Engineer: The target is a DNA-binding protein from Desulfurococcales, and its site mixes arginines with exposed nonpolar side chains. How does a minibinder cover the greasy parts while leaving those charges satisfied?

The target sequence is MSIRPQFAFQIFRGVKKFELRRWIGVPIEEGSIVVVYVSGNVRAIMGEFKVGKVISGRPEDVWREVIRHPSPGIDHDDWAYIRGANKALALEVVNAVLYPRKVTLEELRRVIPGWMPPLSYKVLREGDPVYELIIRPLRRLIGRS

The 63-residue starting design is MVTRKQLSDLVERIKEAIDEGKRDTPEYQKLKDQLKQYYEEYSANPENKQVAQQALDVIKGPR

Predicted complex (target, then binder):
Amino acid sequence: MSIRPQFAFQIFRGVKKFELRRWIGVPIEEGSIVVVYVSGNVRAIMGEFKVGKVISGRPEDVWREVIRHPSPGIDHDDWAYIRGANKALALEVVNAVLYPRKVTLEELRRVIPGWMPPLSYKVLREGDPVYELIIRPLRRLIGRS
Amino acid sequence: MVTRKQLSDLVERIKEAIDEGKRDTPEYQKLKDQLKQYYEEYSANPENKQVAQQALDVIKGPR
Repeated sequence: MSIRPQFAFQIFRGVKKFELRRWIGVPIEEGSIVVVYVSGNVRAIMGEFKVGKVISGRPEDVWREVIRHPSPGIDHDDWAYIRGANKALALEVVNAVLYPRKVTLEELRRVIPGWMPPLSYKVLREGDPVYELIIRPLRRLIGRS
Repeated sequence: MVTRKQLSDLVERIKEAIDEGKRDTPEYQKLKDQLKQYYEEYSANPENKQVAQQALDVIKGPR
């Protein structure tokens, strides 16, 4: 998942309890592991979180449900992002953790020529080079494989 | 012809400009215009339309 520095750091500090996305036709399930690529001026894979609750529906309904949670860590920028979408997702952030080292876009492209961050998010599968060569080793370092 | 890499690189430049607070600059307006042009060129192939729309959505406050 590609996330701007402001929101990514809110996730890793534990302030942002929900990550909101526009639906792109790719489901995200409860219990999934989200690997975070921090975009903007960081340009690196920095950590991961586990998906708790998944709320989906019209942006208005998703927003209404998320704001019922105490201190959900969302604001006007989150609403502005999902407003006008046909369908939105809210992903509960669980067990967010920074990897022991960041993997920069430069290193990613050195290991995997032509690698590009997702525009929003994409599914990684066993056998995908970024999963096997980058993610799996990082997850082993934190005791998650 | 606009490639997937050119589109991705432009999206990353736009995200950087937003993070730097440059939304009200002529430089940012040029990036927005370029993204709209890239959207039209890239989405000319119907198989690319969904990806092109994801890129265009960056102007709405990217994630």

Analyst: The starting design has no reliably predicted pose on the target. Every structure and every effect on binding here comes from computation rather than measurement.

Engineer: The first candidate makes S8->K in the binder's helix 1, K60->D in helix 3 and P62->L in the tail. What happens?

Analyst: The set is predicted to be harmful. Neither version has a trustworthy pose, so contacts cannot explain the decline.

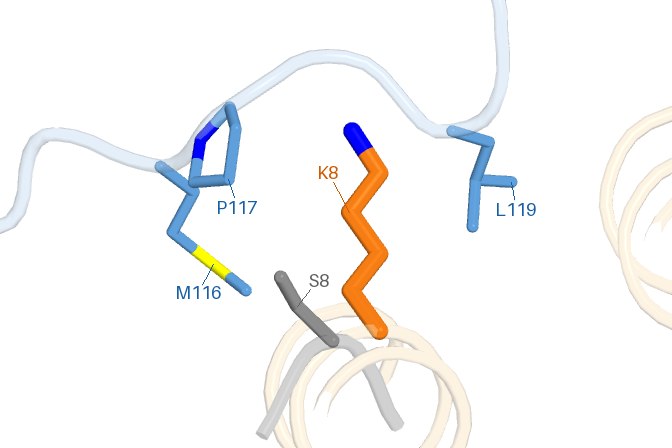
S8->K near target M116, P117 and L119, with the old side chain gray, the new one orange and target residues blue. In every panel, a dashed line is a polar contact in that particular model; the description keeps to bonds found in a majority of the models.

Engineer: What about D9->G in helix 1?

Analyst: It is predicted to be harmless, with no gain either. The binder still has no clear placement, and the starting design stays.

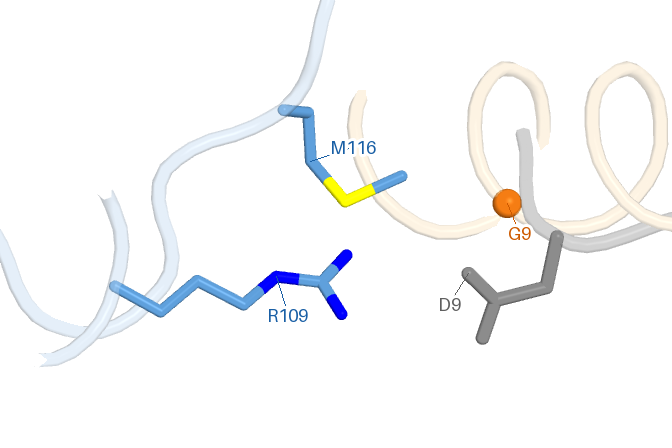
D9->G with target R109 and M116.

Engineer: Suppose K15->R and D19->E in helix 1 come with Q54->M in helix 3.

Analyst: Together they are predicted to be helpful, and this becomes the best design so far. A defined pose appears. Binder R15 hydrogen bonds to the backbone of target P118 and L119. Binder E19 forms a salt bridge with target R4 and rests against P5 and G40, while binder M54 lies against target I24 and L119. Longer polar side chains and a greasier helix 3 plausibly suit these spots, but no single mutation can take the credit.

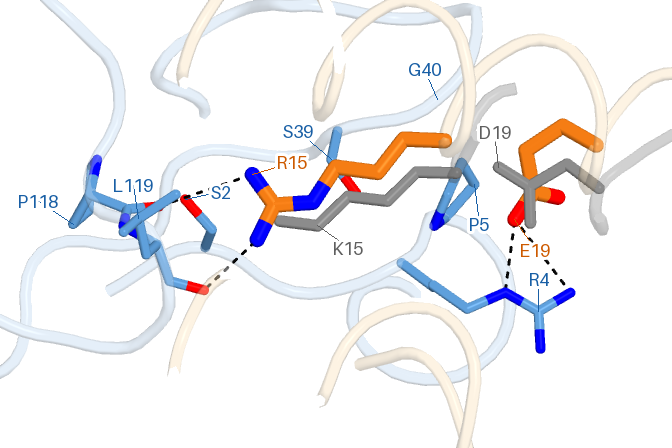
D19->E and K15->R with target R4, P5, G40, P118 and L119.

Engineer: Building on that, what does G61->A do in the tail?

Analyst: It is predicted to be very harmful. Binder G61 only grazes target Y81, and with alanine the reliable pose is gone. So faint a contact does not explain so large a loss.

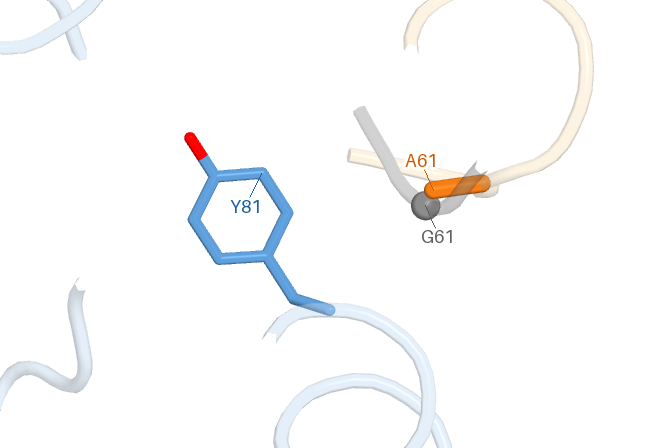
G61->A beside target Y81.

Engineer: And G61->A together with D24->G in a loop and V51->I in helix 3?

Analyst: That combination is predicted to be helpful, and all three carry forward. Binder A61 now sits against target Y81. Binder position 24 has no lasting target contact before or after, and position 51 just brushes target L119 either way. The contacts do not reveal why alanine fares differently in this company.

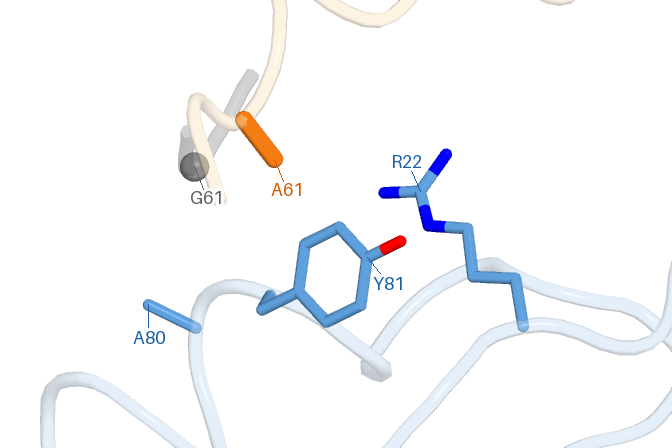
G61->A with target R22, A80 and Y81.

Engineer: What if A61->G restores the glycine and leaves the other two?

Analyst: The reversal is predicted to be harmful, so alanine stays. Glycine gives up the packing against target Y81 and only skims A80. Binder P62 gains contacts with target R4 and D77, but binder R63 loses its backbone hydrogen bond to target R4, and binder K60 nears the like charge of target R22. This isolates a benefit of alanine in this background, perhaps from seating the tail.

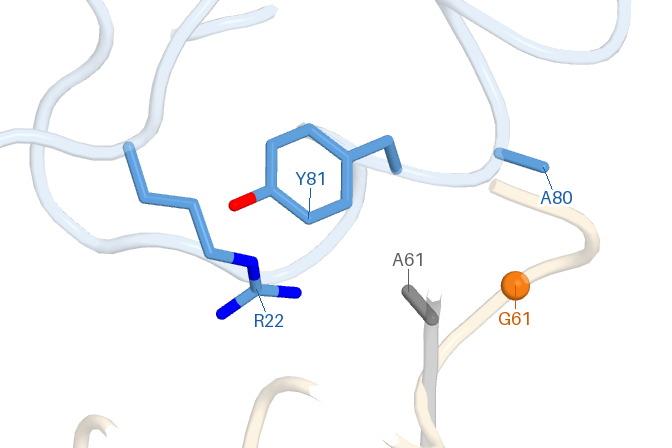
A61->G with target R22, A80 and Y81.

Engineer: How does R13->M in helix 1 fare?

Analyst: The swap is predicted to be harmless but is not kept. Either side chain hardly reaches target R43, which suggests a peripheral position.

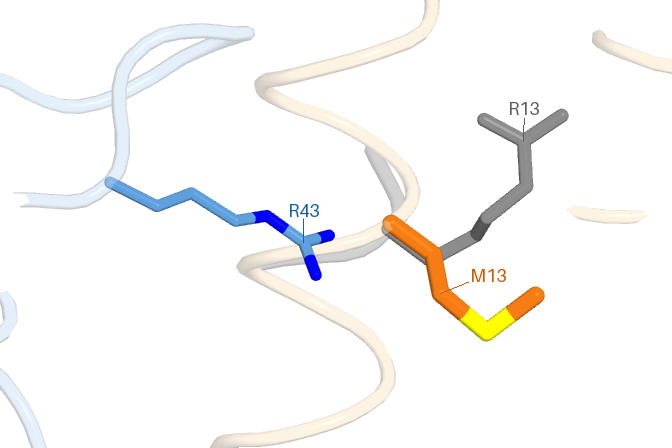
R13->M beside target R43.

Engineer: Now take R13->M with E19->I, plus A55->M in helix 3.

Analyst: This candidate is predicted to be very harmful, and no dependable pose remains. Isoleucine cannot keep binder E19's salt bridge to target R4, and methionine adds bulk where binder A55 meets target L119. Since R13->M alone changes little, the other two are the likelier causes.

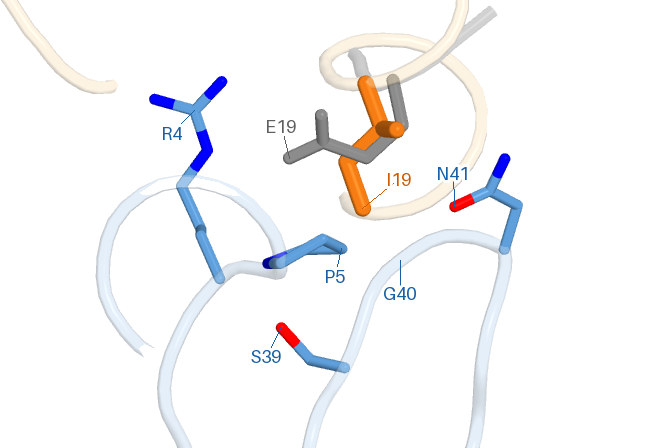
E19->I laid onto the earlier design's pose, with target R4, P5 and G40.

Engineer: What of the binder mutations R4->L and E12->N in helix 1, with R63->E at the tail's end?

Analyst: They are predicted to be severely harmful, leaving the placement uncertain. In the best design so far, binder R4 leans on target M116 and L119, and binder E12 hydrogen bonds to target Y37. Binder R63 lies against target F7 and Y81 and forms salt bridges with target E19 and D78, although target K16 and R21 are close. Glutamate there could repel those two acids, but the three effects cannot be separated.

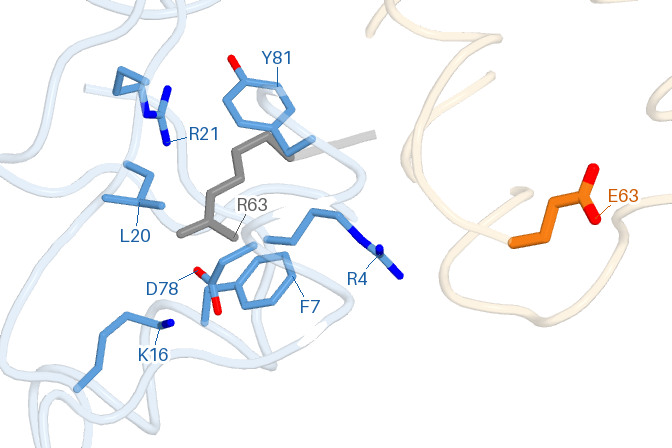
R63->E laid onto the earlier design's pose, with target F7, K16, R21, D78 and Y81.

Engineer: And E12->L alone?

Analyst: By itself it is predicted to be very harmful, and the binder loses its defined pose. Besides bonding to target Y37, binder E12 has a backbone hydrogen bond with target R43 and packs against P117. Leucine offers packing but no polar group, so this spot probably needs polarity or negative charge.

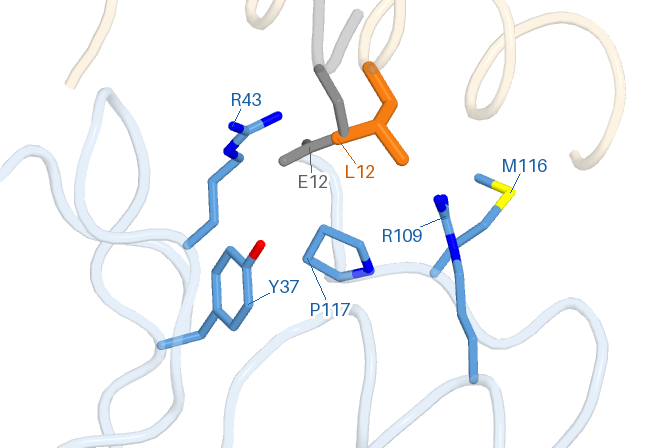
E12->L with target Y37, R43 and P117.

Engineer: What does K5->L do, near the start of helix 1?

Analyst: It is predicted to be very helpful and joins the best design so far. Binder K5 sits near the like charge of target R109, whereas leucine nestles against target G114 and M116. Trading repulsion for nonpolar contact probably explains the gain. Elsewhere, binder E16 gains packing against target G40, and binder V58 against target L119. The improvement comes despite lost hydrogen bonds, from binder E12 to target Y37 and from binder R15 and Q50 to the backbones of target P118 and I24, respectively.

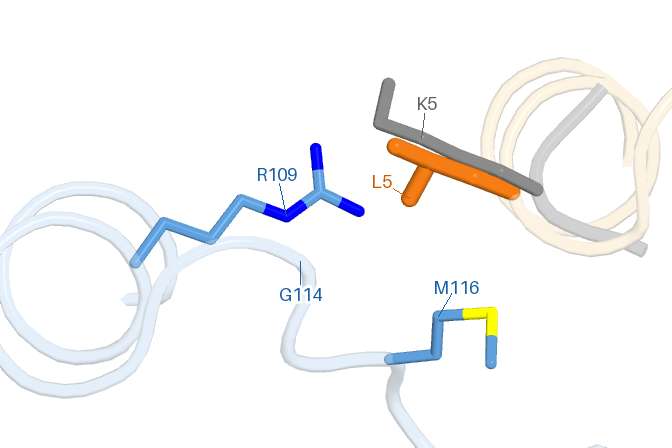
K5->L with target R109, G114 and M116.

Engineer: From there, how about E12->D, R15->H and R63->Y?

Analyst: The trio is predicted to be strongly harmful, with no credible pose. Aspartate shortens the binder's reach toward target P117, histidine may miss the target L119 backbone that arginine bonds to, and tyrosine cannot form salt bridges with target E19 and D78. Any of these could contribute.

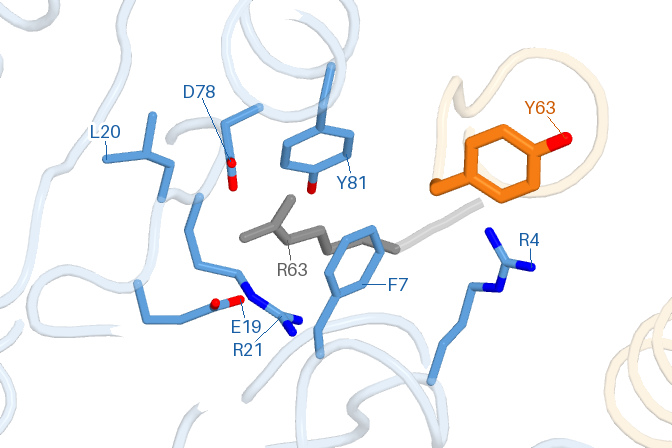
R63->Y laid onto the earlier design's pose, with target F7, E19, D78 and Y81.

Engineer: Consider E16->K and E19->D in helix 1, with P62->L.

Analyst: That is predicted to be very harmful, and the pose becomes unreliable. Binder E16 pairs with target R43 and lies against G40 and N41, so lysine would put like charges together. Aspartate at binder position 19 may be too short to pair well with target R4. Binder P62 only grazes target R4 and Y81, though losing proline could loosen the tail.

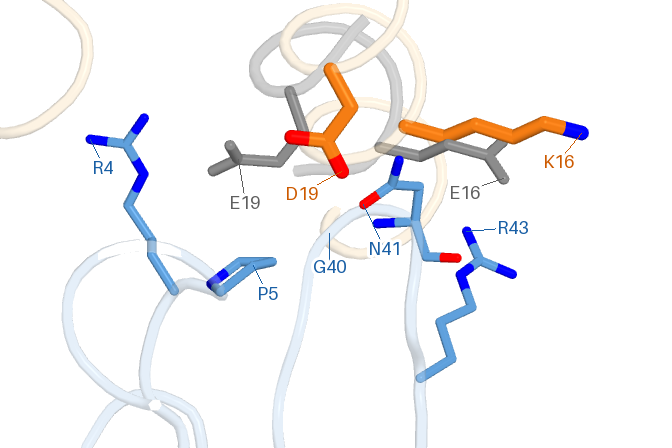
E19->D and E16->K laid onto the earlier design's pose, with target R4, G40, N41 and R43.

Engineer: What about R15->F, P62->K and R63->K?

Analyst: These are predicted to be highly harmful, and no convincing placement survives. Phenylalanine's side chain cannot hydrogen bond to the target L119 backbone. Lysine keeps the charge of binder R63 but lacks its flat guanidinium group, which may suit the target's aromatic rings and acids together. Neither explanation is tested alone.

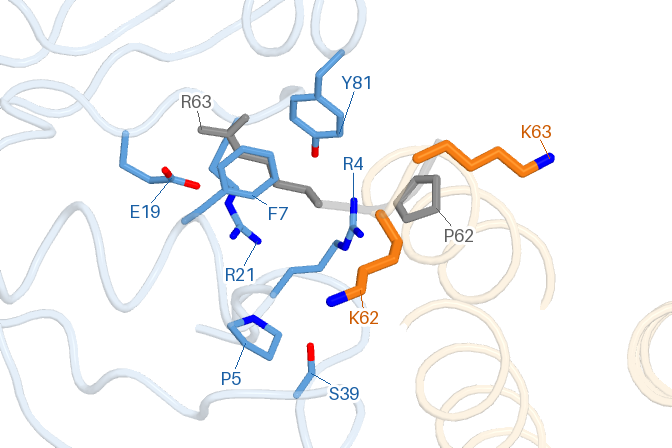
R63->K and P62->K laid onto the earlier design's pose, with target R4, F7, E19 and Y81.

Engineer: And E12->K, R15->I and E16->K, all in helix 1?

Analyst: The group is predicted to be very harmful, again without a settled pose. Two acids beside target R43 turn positive, and isoleucine removes the hydrogen bond donor facing the target L119 backbone. Repulsion is a reasonable inference, though its share is unknown.

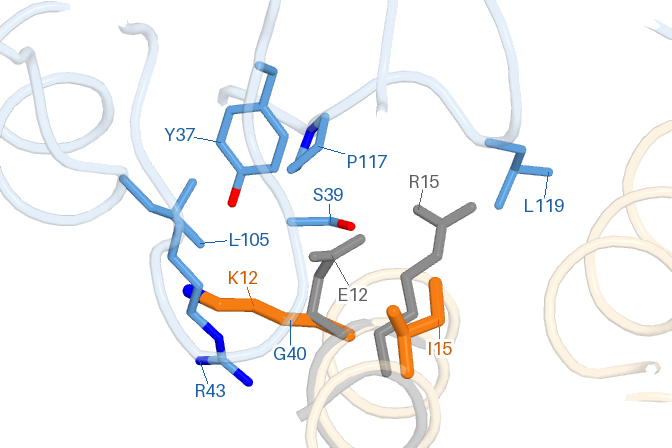
E12->K and R15->I laid onto the earlier design's pose, with target Y37, R43, P117 and L119.

Engineer: How does A55->L do on its own?

Analyst: It is predicted to be severely harmful, and the binder can no longer be placed with confidence. Binder A55 already fits against target L119, so leucine probably crowds it. That agrees with the earlier candidate carrying methionine here.

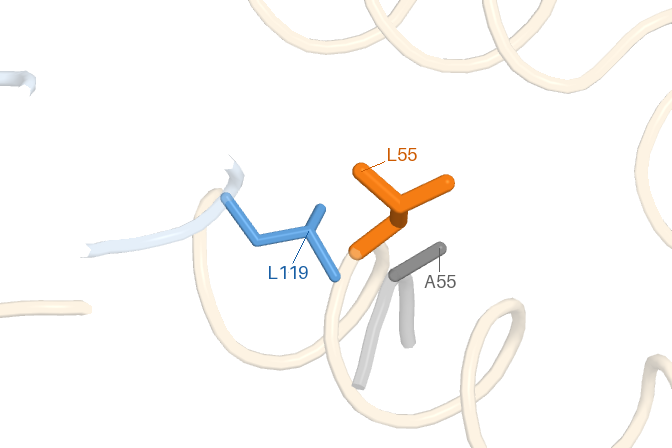
A55->L beside target L119.

Engineer: What happens with E12->D, P62->E and R63->D?

Analyst: This candidate is predicted to be very harmful, although it keeps a pose, now shifted. Binder D12 forms a salt bridge with target R43, and binder E62 contacts target R4 and hydrogen bonds to Y81. However, binder D63 holds none of the arginine's contacts, and the packing of binder E16 on target G40 and binder V58 on target L119 disappears. The new contacts apparently cannot repay those losses.

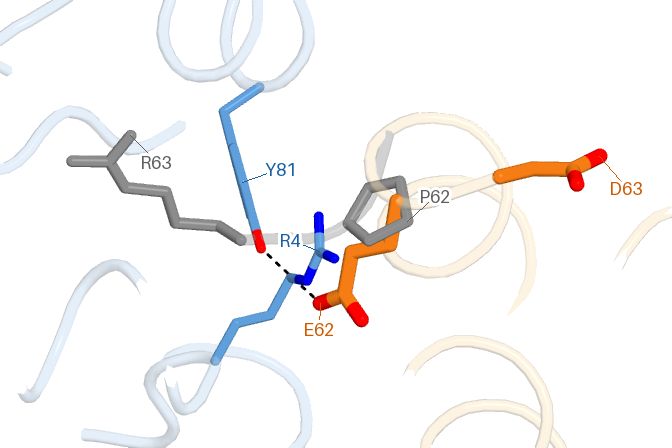
R63->D and P62->E with target R4 and Y81, the old binder laid onto the new pose.

Engineer: Which design is best overall?

Analyst: The one reached with K5->L, which also carries K15->R, D19->E, D24->G, V51->I, Q54->M and G61->A. It is predicted to bind far better than the start, with a confidently modelled interface.

Its sequence is MVTRLQLSDLVERIREAIEEGKRGTPEYQKLKDQLKQYYEEYSANPENKQIAQMALDVIKAPR

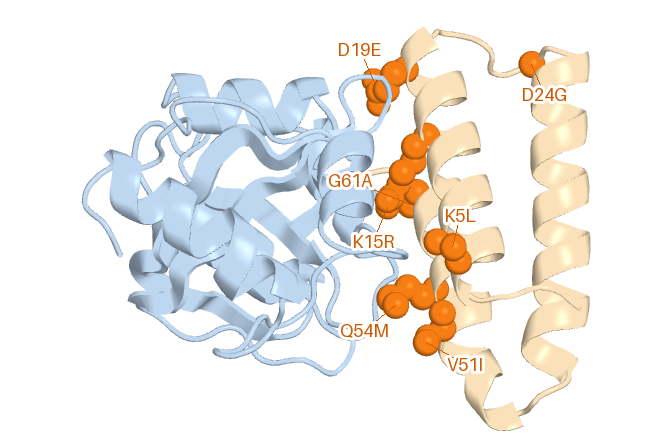
The whole final complex, with the target pale blue, the binder pale orange and side chains that differ from the start as orange spheres.

Engineer: So what does this target want from a binder?

Analyst: The predictions favor covering target M116 and L119. Binder L5, the clearest single gain, joins binder R4 and S8 around the methionine. Binder V11, M54, V58 and a small A55 surround the leucine, while binder R15 bonds to its backbone.

They also favor acids along helix 1 facing the target's arginines: binder D9 at target R109, binder E12 and E16 at target R43, and binder E19 at target R4. In the tail, they favor binder R63 among the target's aromatic rings and acids, and binder A61 against target Y81 when binder G24 and I51 accompany it.

They disfavor lysine at binder position 5, leucine at 12 and bulk at 55. Reversing the helix 1 acids or replacing binder R15 or R63 also looks costly, though that evidence comes only from combined mutations.